# Reading an Interface: A Helical Minibinder on Ferritin

The target is ferritin, an iron-storage protein, here from a Bacteroidota bacterium. No laboratory measurements stand behind this account: the structures and the binding outcomes alike are computed predictions.

Target sequence: MSKKLEEALNEQIREEFYSASYYLSISAWASSQDYNGTASFFMIQVQEEVGHAMKMFNFLFDVESRAIVPALDQPPADFDGLEDAFQKTLKHEKYITGRIHKLVALAREENDYAMENFLQWFVTEQVEEEANMNKVLAQIKMIGGDARAVFMLDRELGQRQAFGGE

Starting design, a 79-residue minibinder: SREKFEELFKSFGFEFPEKMTREELLDLVKDVLDYADKSNPDDSIGGYYTVIFLLYIYAVQNNDDEIIDLFLKIARSLR

The two are predicted to dock like this:
């Protein structure tokens, strides 16, 4: 693996951990608003983002490269309701999708077939991530502020299974 | 407990370096690892990922090379 790809993948590991901190921030905010189902939903997302970062770390170990731990930025702390939180989540996932696509392009440019093949898992994962956030956002928009429907959506979000399954 | 982890997680994205000493962090890591070891395999993976996230946040926020090395060691053991 080239030095350029190694540095780019390490930057992506940082971005995945930033995603975890971002979703932890949303979970804390949701709990403060008594959206406990939403808080639980985002705690599971935190664990999944850490899993994404670890998948990249394990790849670096398999190709005998070195992992580097760069600094993290602070995520946003305040949100203007569920719609805003999920809009910001979708925007962030689209940003990560763009970064993954750029990594694929770099791997192709360098003919690094192992890296390109490894990255395809993340390409597929990002399609699912964006689709899931779009579905929730569509439900929020259909609710139109109906308090009963907000309560039921929050409960449904809280039914998300915890990280686990090997 | 899960509520205790959720409360601690709520603080890590913002104030982790200001709220916890190095020793308190290592004690928490030990508690999380003990919980993961006693849980079923699905819960064990979640516990290890939580430990790795805590170590990464601390190491990055404090530029602590010793914690960075511990993070790398644990990350390798989870292959």
């Amino acid at each position: 693996m080239s030095k350029k790809l190694e540095e780019a993948l390490n930057e992506q590991i940082r971005e995945e951990f930033y995603s975890a901190s971002y979703y932890l921030s949303i979970s804390a905010w949701a709990s403060s608003q008594d959206y406990n189902g939403t808080a639980s939903f985002f705690m599971i997302q935190v664990q999944e983002e850490v899993g994404h970062a670890m998948k990249m770390f394990n790849f670096l170990f398999d190709v005998e490269s070195r992992a580097i731990v760069p600094a993290l930025d602070q995520p946003p702390a305040d949100f203007d309701g569920l719609e805003d939180a999920f809009q910001k989540t979708l925007k962030h996932e689209k940003y990560i999708t763009g970064r993954i696509h750029k990594l694929v392009a770099l791997a192709r440019e360098e003919n690094d077939y192992a890296m390109e093949n490894f990255l395809q898992w993340f390409v597929t994962e990002q399609v699912e991530e964006e689709a899931n956030m779009n579905k929730v956002l569509a439900q929020i928009k259909m609710i139109g502020g109906d308090a009963r429907a907000v309560f039921m959506l929050d409960r449904e979000l809280g039914q998300r299974q915890a990280f686990g399954g090997e | 407990s899960r509520e205790k982890f959720e409360e601690l997680f709520k603080s890590f994205g913002f104030e982790f370096p200001e709220k916890m000493t190095r020793e308190e962090l290592l004690d928490l890591v030990k508690d999380v690892l003990d919980y993961a070891d006693k849980s079923n395999p699905d819960d064990s993976i979640g516990g290890y990922y939580t430990v790795i996230f805590l170590l990464y946040i601390y190491a990055v926020q404090n530029n602590d090379d010793e914690i960075i090395d511990l993070f790398l060691k644990i990350a390798r053991s989870l292959r």

How does this starting design sit? In the model, helices 1, 3 and 4 face the target, and helix 3 lies at the centre. There the binder's Phe53 nestles among the target's Ala20, Ser21, Leu24, Val46 and Val50. Tyr49 rests on the target's Val50, Gly51 and Met54, while Tyr56 and Val60 reach its loop around Val69 to Leu72. From helix 1, the binder's Phe9 meets the target's Leu24 and Met43. From helix 4, Phe71 meets Phe17, Phe57 and Val69. At the chain's end, Arg79 pairs with the target's Asp62. This design is the first template; each variant is compared with the template of the moment.

## 1. Ile45Leu + Phe71Ile

Q: Take Ile45Leu on helix 3 and Phe71Ile on helix 4 together. What is the predicted binding consequence?

A: Decline. The template stays. Ile45 had no steady target contact, but Phe71 lay against the target's Phe17, Phe57 and Val69. The variant's model settles on no trustworthy placement, so there are no new contacts to read. Isoleucine is still greasy but lacks an aromatic ring, which may matter beside two target phenylalanines.

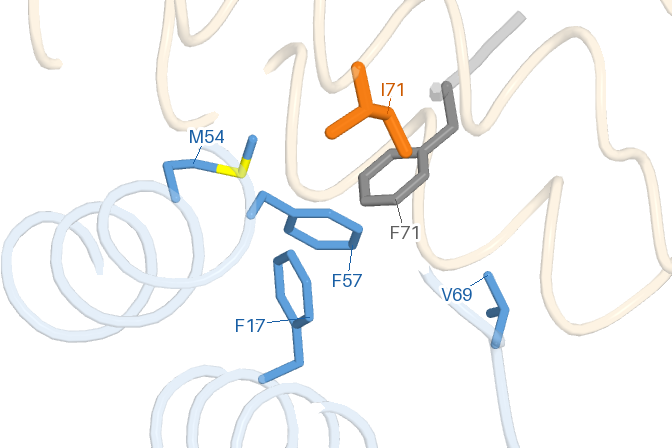
Close-up of Phe71Ile, with the old side chain gray, the new one orange and the target's Phe17, Met54, Phe57 and Val69 blue. The close-ups each come from a single predicted structure, whose polar contacts are dashed; a bond that most other predictions lack is treated as absent in the text.

## 2. Phe12Lys + Tyr56Met

Q: Now Phe12Lys on helix 1 and Tyr56Met on helix 3. Is this variant predicted to enhance affinity, reduce it, or leave it alone?

A: Neutral, or close to it; the template is kept. Residue 12 has no steady target contact before or after. Tyr56 touched the target's Phe17, Val69 and Leu72 and hydrogen-bonded to the backbone of Pro70. Met56 loses that bond yet still covers Phe17, Pro70 and Leu72. A long, greasy side chain can plausibly stand in for much of the tyrosine here.

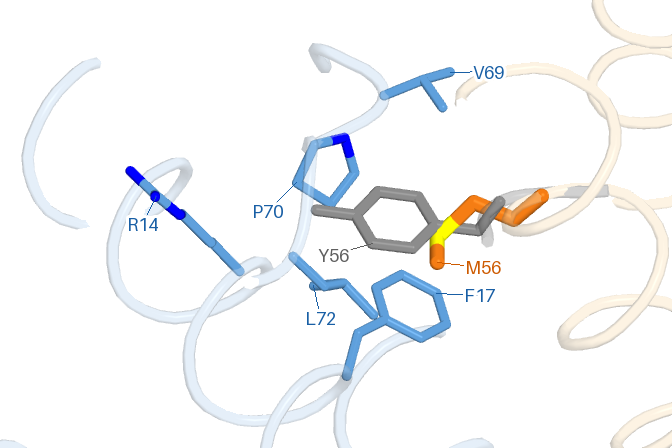
Close-up of Tyr56Met, with the target's Arg14, Phe17, Val69, Pro70 and Leu72.

## 3. Phe71Gln + Leu78Met

Q: Phe71Gln and Leu78Met both fall on helix 4. Which describes the variant better: a stronger predicted binder than the template, or a weaker one?

A: A weaker one, so the template stands. Phe71 had its contacts with the target's Phe17, Phe57 and Val69; Leu78 only grazed Asn58. The model offers no reliable pose for the variant. Glutamine is polar and has no ring, a likely poor match for that greasy surface, though Leu78Met came along too.

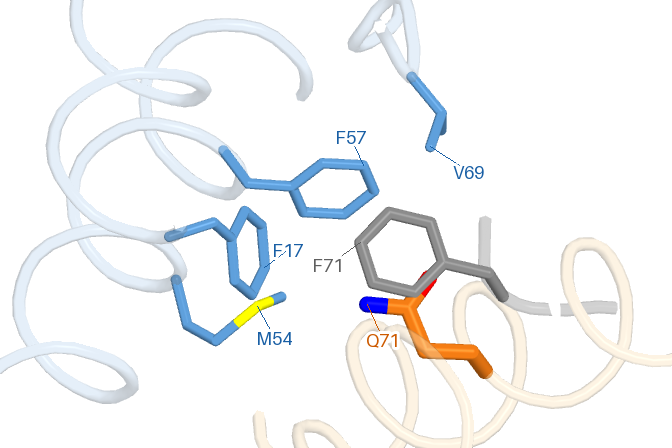
Close-up of Phe71Gln, with the target's Phe17, Met54, Phe57 and Val69.

## 4. Val60Ile + Arg79Met

Q: Consider Val60Ile on helix 3 with Arg79Met in the final loop. Is complex formation predicted to be favoured or disfavoured?

A: Disfavoured, and the template is unchanged. Val60 sat on the target's Val69, Pro70 and Ala71; Arg79 lay on Phe61 and formed a salt bridge with Asp62. Neither new side chain has a dependable placement. Methionine carries no charge, so it cannot replace the salt bridge, but the pair does not reveal which replacement costs more.

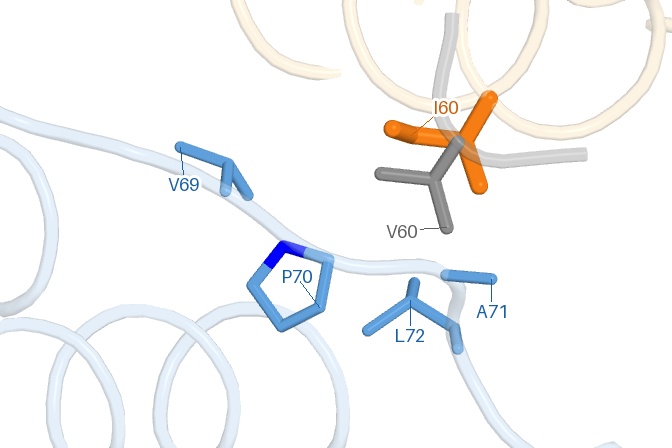
Close-up of Val60Ile, with the target's Val69, Pro70, Ala71 and Leu72.

## 5. Gly13Tyr + Tyr49Gln

Q: Gly13Tyr adds a ring on helix 1, and Tyr49Gln removes one from helix 3. Would the pair be expected to help or hurt?

A: Hurt, by the prediction; the template carries on. Gly13 came only marginally near the target's Leu24, whereas Tyr49 covered Val50, Gly51 and Met54. No firm pose emerges for the variant. Swapping an aromatic side chain for a polar one probably suits Val50 and Met54 badly, although the new Tyr13 could also contribute.

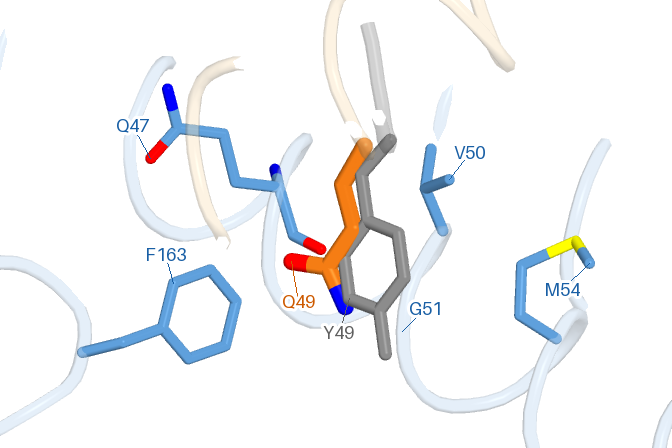
Close-up of Tyr49Gln, with the target's Gln47, Val50, Gly51, Met54 and Phe163.

## 6. Tyr49Met + Phe53Met

Q: Suppose two neighbouring rings on helix 3 become methionines: Tyr49Met and Phe53Met. What does the prediction say of binding?

A: Decline. The template remains. Tyr49 had the target's Val50, Gly51 and Met54, and Phe53 had Ala20, Ser21, Leu24, Val46 and Val50. With methionine at both places, the predicted complex is too uncertain to read. Greasiness is retained but both rings are gone, which suggests that aromatic shape matters in this stretch.

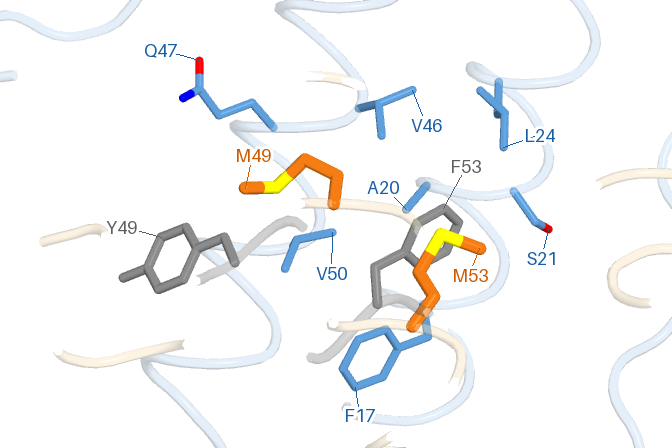
Close-up of Phe53Met and Tyr49Met, with the target's Phe17, Ala20, Ser21, Leu24, Val46, Gln47 and Val50.

## 7. Phe9Leu + Tyr56Ser

Q: Phe9Leu is on helix 1, Tyr56Ser on helix 3. How should the variant be classed: predicted affinity-enhancing, affinity-reducing or neutral?

A: Affinity-reducing; the template is retained. Phe9 contacted the target's Leu24 and Met43. Tyr56 contacted Phe17, Val69 and Leu72, with its hydrogen bond to the backbone of Pro70. The variant's placement is unresolved. Serine is small and polar, so it probably cannot cover what tyrosine, or the earlier methionine, covered. Phe9Leu may share the blame.

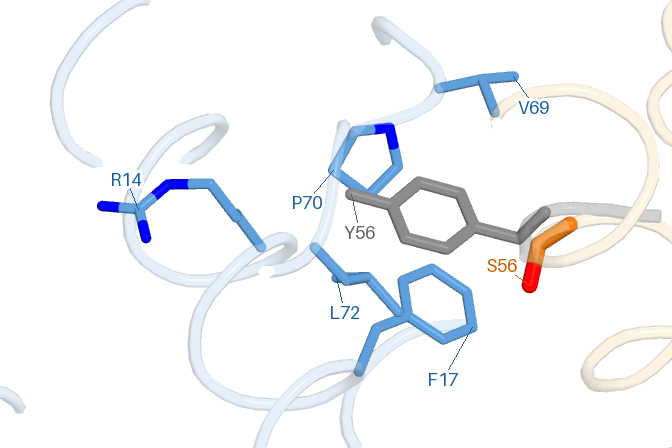
Close-up of Tyr56Ser, with the target's Arg14, Phe17, Val69, Pro70 and Leu72.

## 8. Phe12Leu + Arg79Met

Q: Here Arg79Met returns, this time beside Phe12Leu on helix 1. Stronger than the template, or weaker?

A: Weaker, according to the prediction, and the template holds. Phe12 had no steady target contact to lose. Arg79 had the target's Phe61 and its salt bridge to Asp62. The model again gives no pose worth interpreting. Loss of the positive charge is a reasonable suspect, since Arg79Met has now accompanied two declines with different partners, but it has not been tested alone.

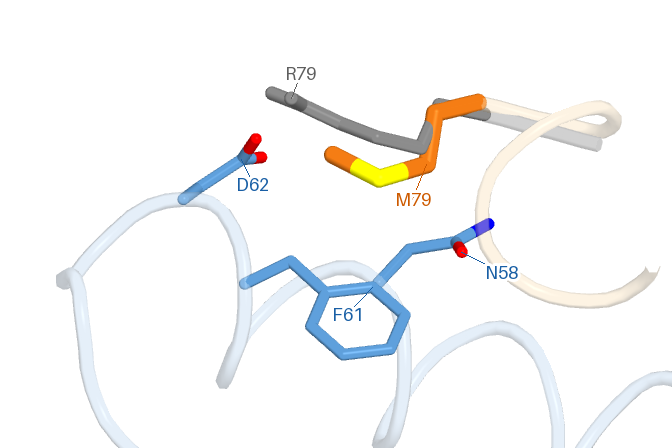
Close-up of Arg79Met, with the target's Asn58, Phe61 and Asp62.

## 9. Phe14Leu + Tyr49Trp

Q: What if position 49 keeps a ring, but a larger one? The variant joins Tyr49Trp to Phe14Leu on helix 1. Is formation of the complex favoured or disfavoured?

A: Disfavoured, in the model's estimate; no change to the template. Tyr49 lay over the target's Val50, Gly51 and Met54, and Phe14 touched Pro75. Neither replacement is placed with confidence. Tryptophan is aromatic, so a ring alone may not be enough at 49; its greater bulk may be awkward, though Phe14Leu clouds the reading.

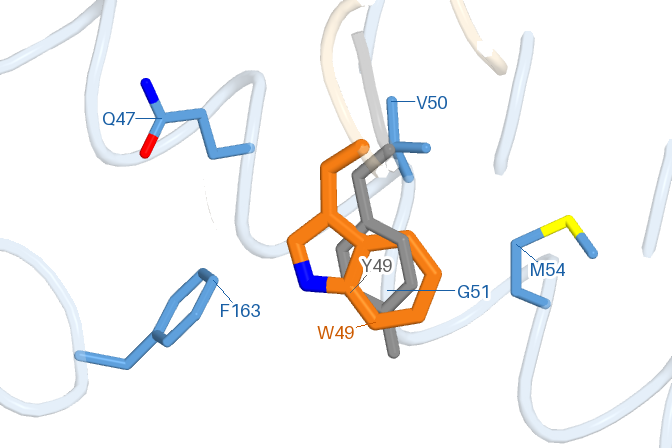
Close-up of Tyr49Trp, with the target's Gln47, Val50, Gly51, Met54 and Phe163.

## 10. Glu6Val + Ile52Val

Q: Glu6Val on helix 1 and Ile52Val on helix 3: help or hurt?

A: Neither, really; predicted binding is about level, and the template is not replaced. Glu6 rested on the target's Met43, and Val6 has no steady contact. Ile52 touched Phe17 and Met54; Val52 keeps both and adds Val50. Valine is only slightly smaller and equally greasy, which may be why this spot accepts it. Elsewhere, the binder's Phe14 gains the target's Ala28.

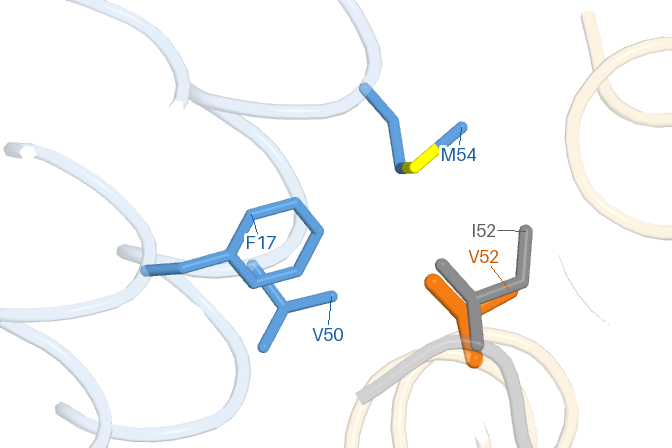
Close-up of Ile52Val, with the target's Phe17, Val50 and Met54.

## 11. Tyr49Glu + Tyr56Ala

Q: Two helix 3 tyrosines change at once, Tyr49Glu and Tyr56Ala. A verdict on the predicted effect on binding?

A: Decline. The template survives. Tyr49 had covered the target's Val50, Gly51 and Met54; Tyr56 had reached Phe17, Val69, Leu72 and the backbone of Pro70. No settled arrangement replaces these contacts. A negative charge near Val50 and Met54 is probably unwelcome, and alanine is too short to cover much, but the two effects cannot be separated.

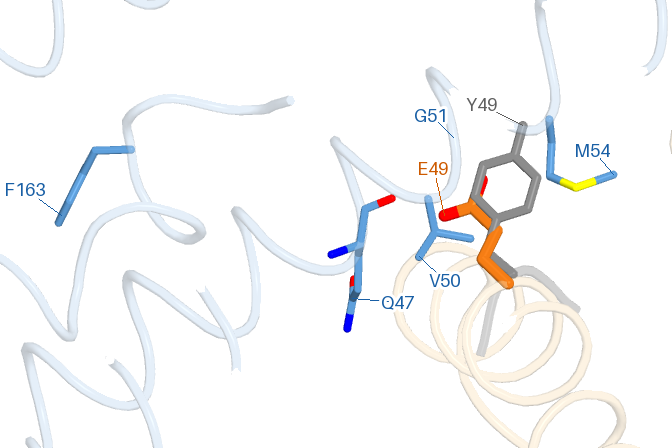
Close-up of Tyr49Glu, with the target's Gln47, Val50, Gly51, Met54 and Phe163.

## 12. Arg2Trp + Ile68Ser

Q: Arg2Trp sits near the start of helix 1, Ile68Ser on helix 4. Is the variant predicted to be enhancing, reducing or neutral for affinity?

A: Reducing, and the template keeps its place. Arg2 had no steady target contact, and Ile68 merely brushed the target's Val69. The variant has no well-defined pose. With so little contact at either position beforehand, the interface does not explain this result.

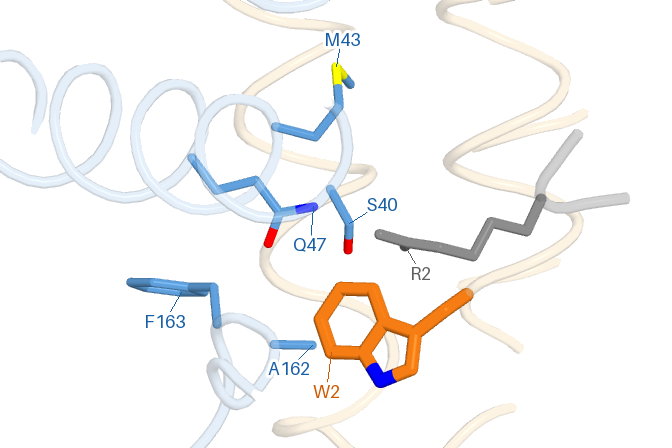
Close-up of Arg2Trp, laid onto the earlier design's pose, with the target's Ser40, Met43, Gln47, Ala162 and Phe163.

## 13. Leu8Ala + Ser11Ile

Q: Both replacements are on helix 1: Leu8Ala and Ser11Ile. Stronger predicted binder, or weaker?

A: A stronger one. Both replacements are carried forward, and the variant becomes the template. Yet none of the four side chains, old or new, makes a steady contact with the target. The contacts leave the gain unexplained, and neither replacement can be credited separately.

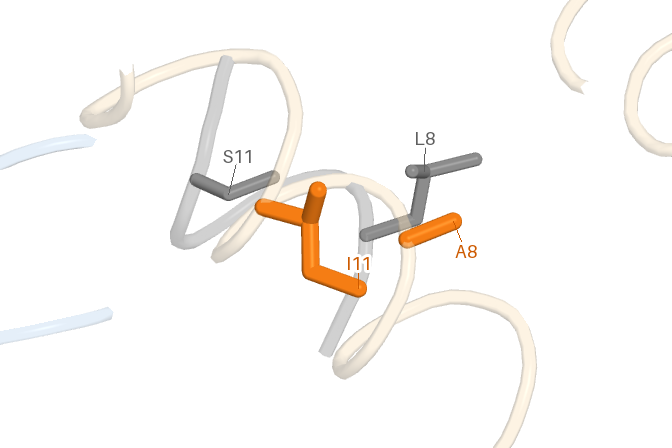
Close-up of Leu8Ala and Ser11Ile, with no target residue close enough to be drawn.

## 14. Phe5Tyr + Leu72Tyr

Q: Next, Phe5Tyr on helix 1 and Leu72Tyr on helix 4. Is the complex predicted to be favoured or disfavoured?

A: Favoured; both tyrosines join the template. Tyr5 makes slight contact with the target's Gln47, where Phe5 had nothing steady. Leu72 met only Phe57. Tyr72 keeps Phe57, adds Val69 and hydrogen-bonds to the backbone of Ala67. A side chain both aromatic and polar plausibly suits this mixed spot, though Phe5Tyr may contribute. Nearby, the binder's Val60 trades Val69 for Leu72.

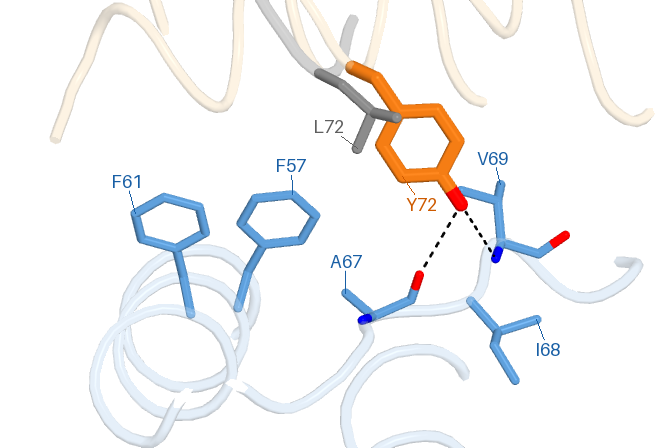
Close-up of Leu72Tyr, with the target's Phe57, Phe61, Ala67, Ile68 and Val69.

## 15. Asp37Arg + Phe53Tyr

Q: Asp37Arg is on helix 2, and Phe53Tyr is at the centre of helix 3. Would they help or hurt?

A: Help, and by a large predicted margin; both enter the template. Residue 37 has no steady target contact in either form. Tyr53 keeps the target's Ala20, Ser21, Leu24 and Val50, gives up Val46, and gains a hydrogen bond to Ser21. That polar partner is a likely reason for the gain, but Asp37Arg is not ruled out. The binder's Tyr56 loses its bond to Pro70, and Phe71 loses Val69.

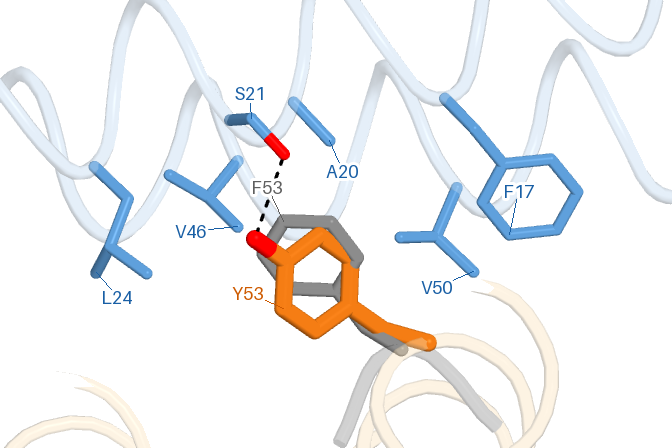
Close-up of Phe53Tyr, with the target's Phe17, Ala20, Ser21, Leu24, Val46 and Val50.

## 16. Lys4Arg + Tyr53Phe

Q: Finally, Tyr53Phe reverses the previous change at 53, with Lys4Arg added on helix 1. The predicted consequence?

A: Decline, and a large one; the template is not altered. Residue 4 has no steady target contact either way. Phe53 regains the target's Val46 but loses the hydrogen bond to Ser21. The whole pose also shifts: the binder's Arg2 leaves Ile44, Glu6 leaves Met43, and Arg79 gains Asn58. Phenylalanine cannot make the lost bond, which fits the previous result, although Lys4Arg came too.

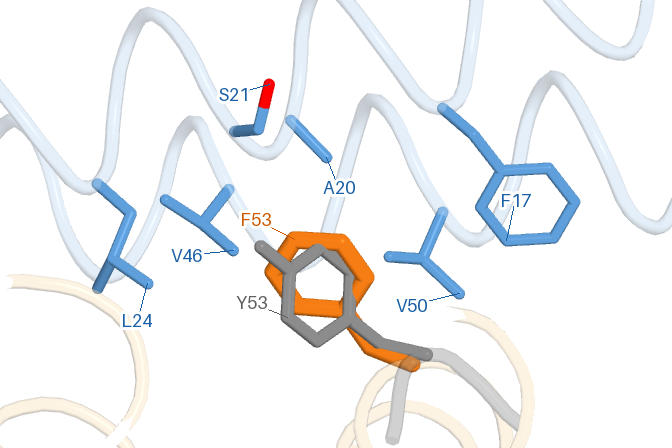
Close-up of Tyr53Phe, with the target's Phe17, Ala20, Ser21, Leu24, Val46 and Val50.

## The final design

The best design is therefore the template from variant 15, predicted to bind far better than the start. It carries Phe5Tyr, Leu8Ala, Ser11Ile, Asp37Arg, Phe53Tyr and Leu72Tyr.

Final design: SREKYEEAFKIFGFEFPEKMTREELLDLVKDVLDYARKSNPDDSIGGYYTVIYLLYIYAVQNNDDEIIDLFYKIARSLR

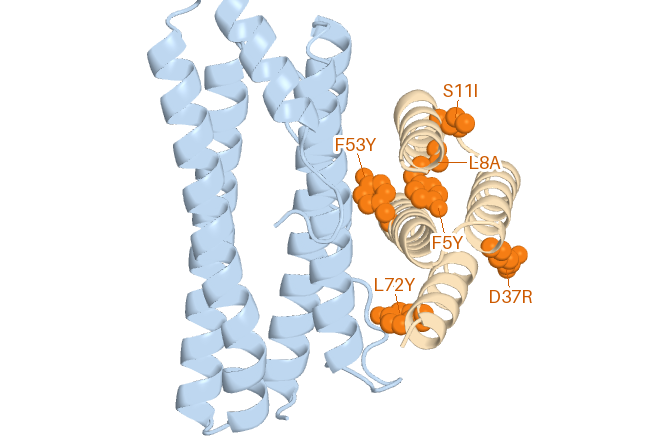
The whole final complex, with the target pale blue, the binder pale orange and the side chains that differ from the start as orange spheres.

## What this target wants from a binder

The predictions favor a greasy, largely aromatic face on helix 3, with polar groups where the target can pair with them. Position 53 is the clearest case: tyrosine fills the patch around the target's Ala20, Leu24 and Val50 and bonds to Ser21. It was changed in both directions, with large and opposite results, though never alone.

At 49, keep tyrosine over Val50, Gly51 and Met54; glutamine, methionine, tryptophan and glutamate all accompany declines. At 71, keep phenylalanine against Phe17 and Phe57. Position 56 wants length and greasiness: methionine roughly holds level, while variants with serine or alanine fall. Position 52 accepts isoleucine or valine. At 72, tyrosine looks better than leucine, and at 79 a positive charge near Asp62 seems worth keeping.

What should be avoided? Chiefly, polar, charged or shortened side chains in the greasy centre, and the assumption that any ring will do. Most replacements came in pairs, so these remain leanings. The gain with Leu8Ala and Ser11Ile is a reminder that contacts do not explain everything.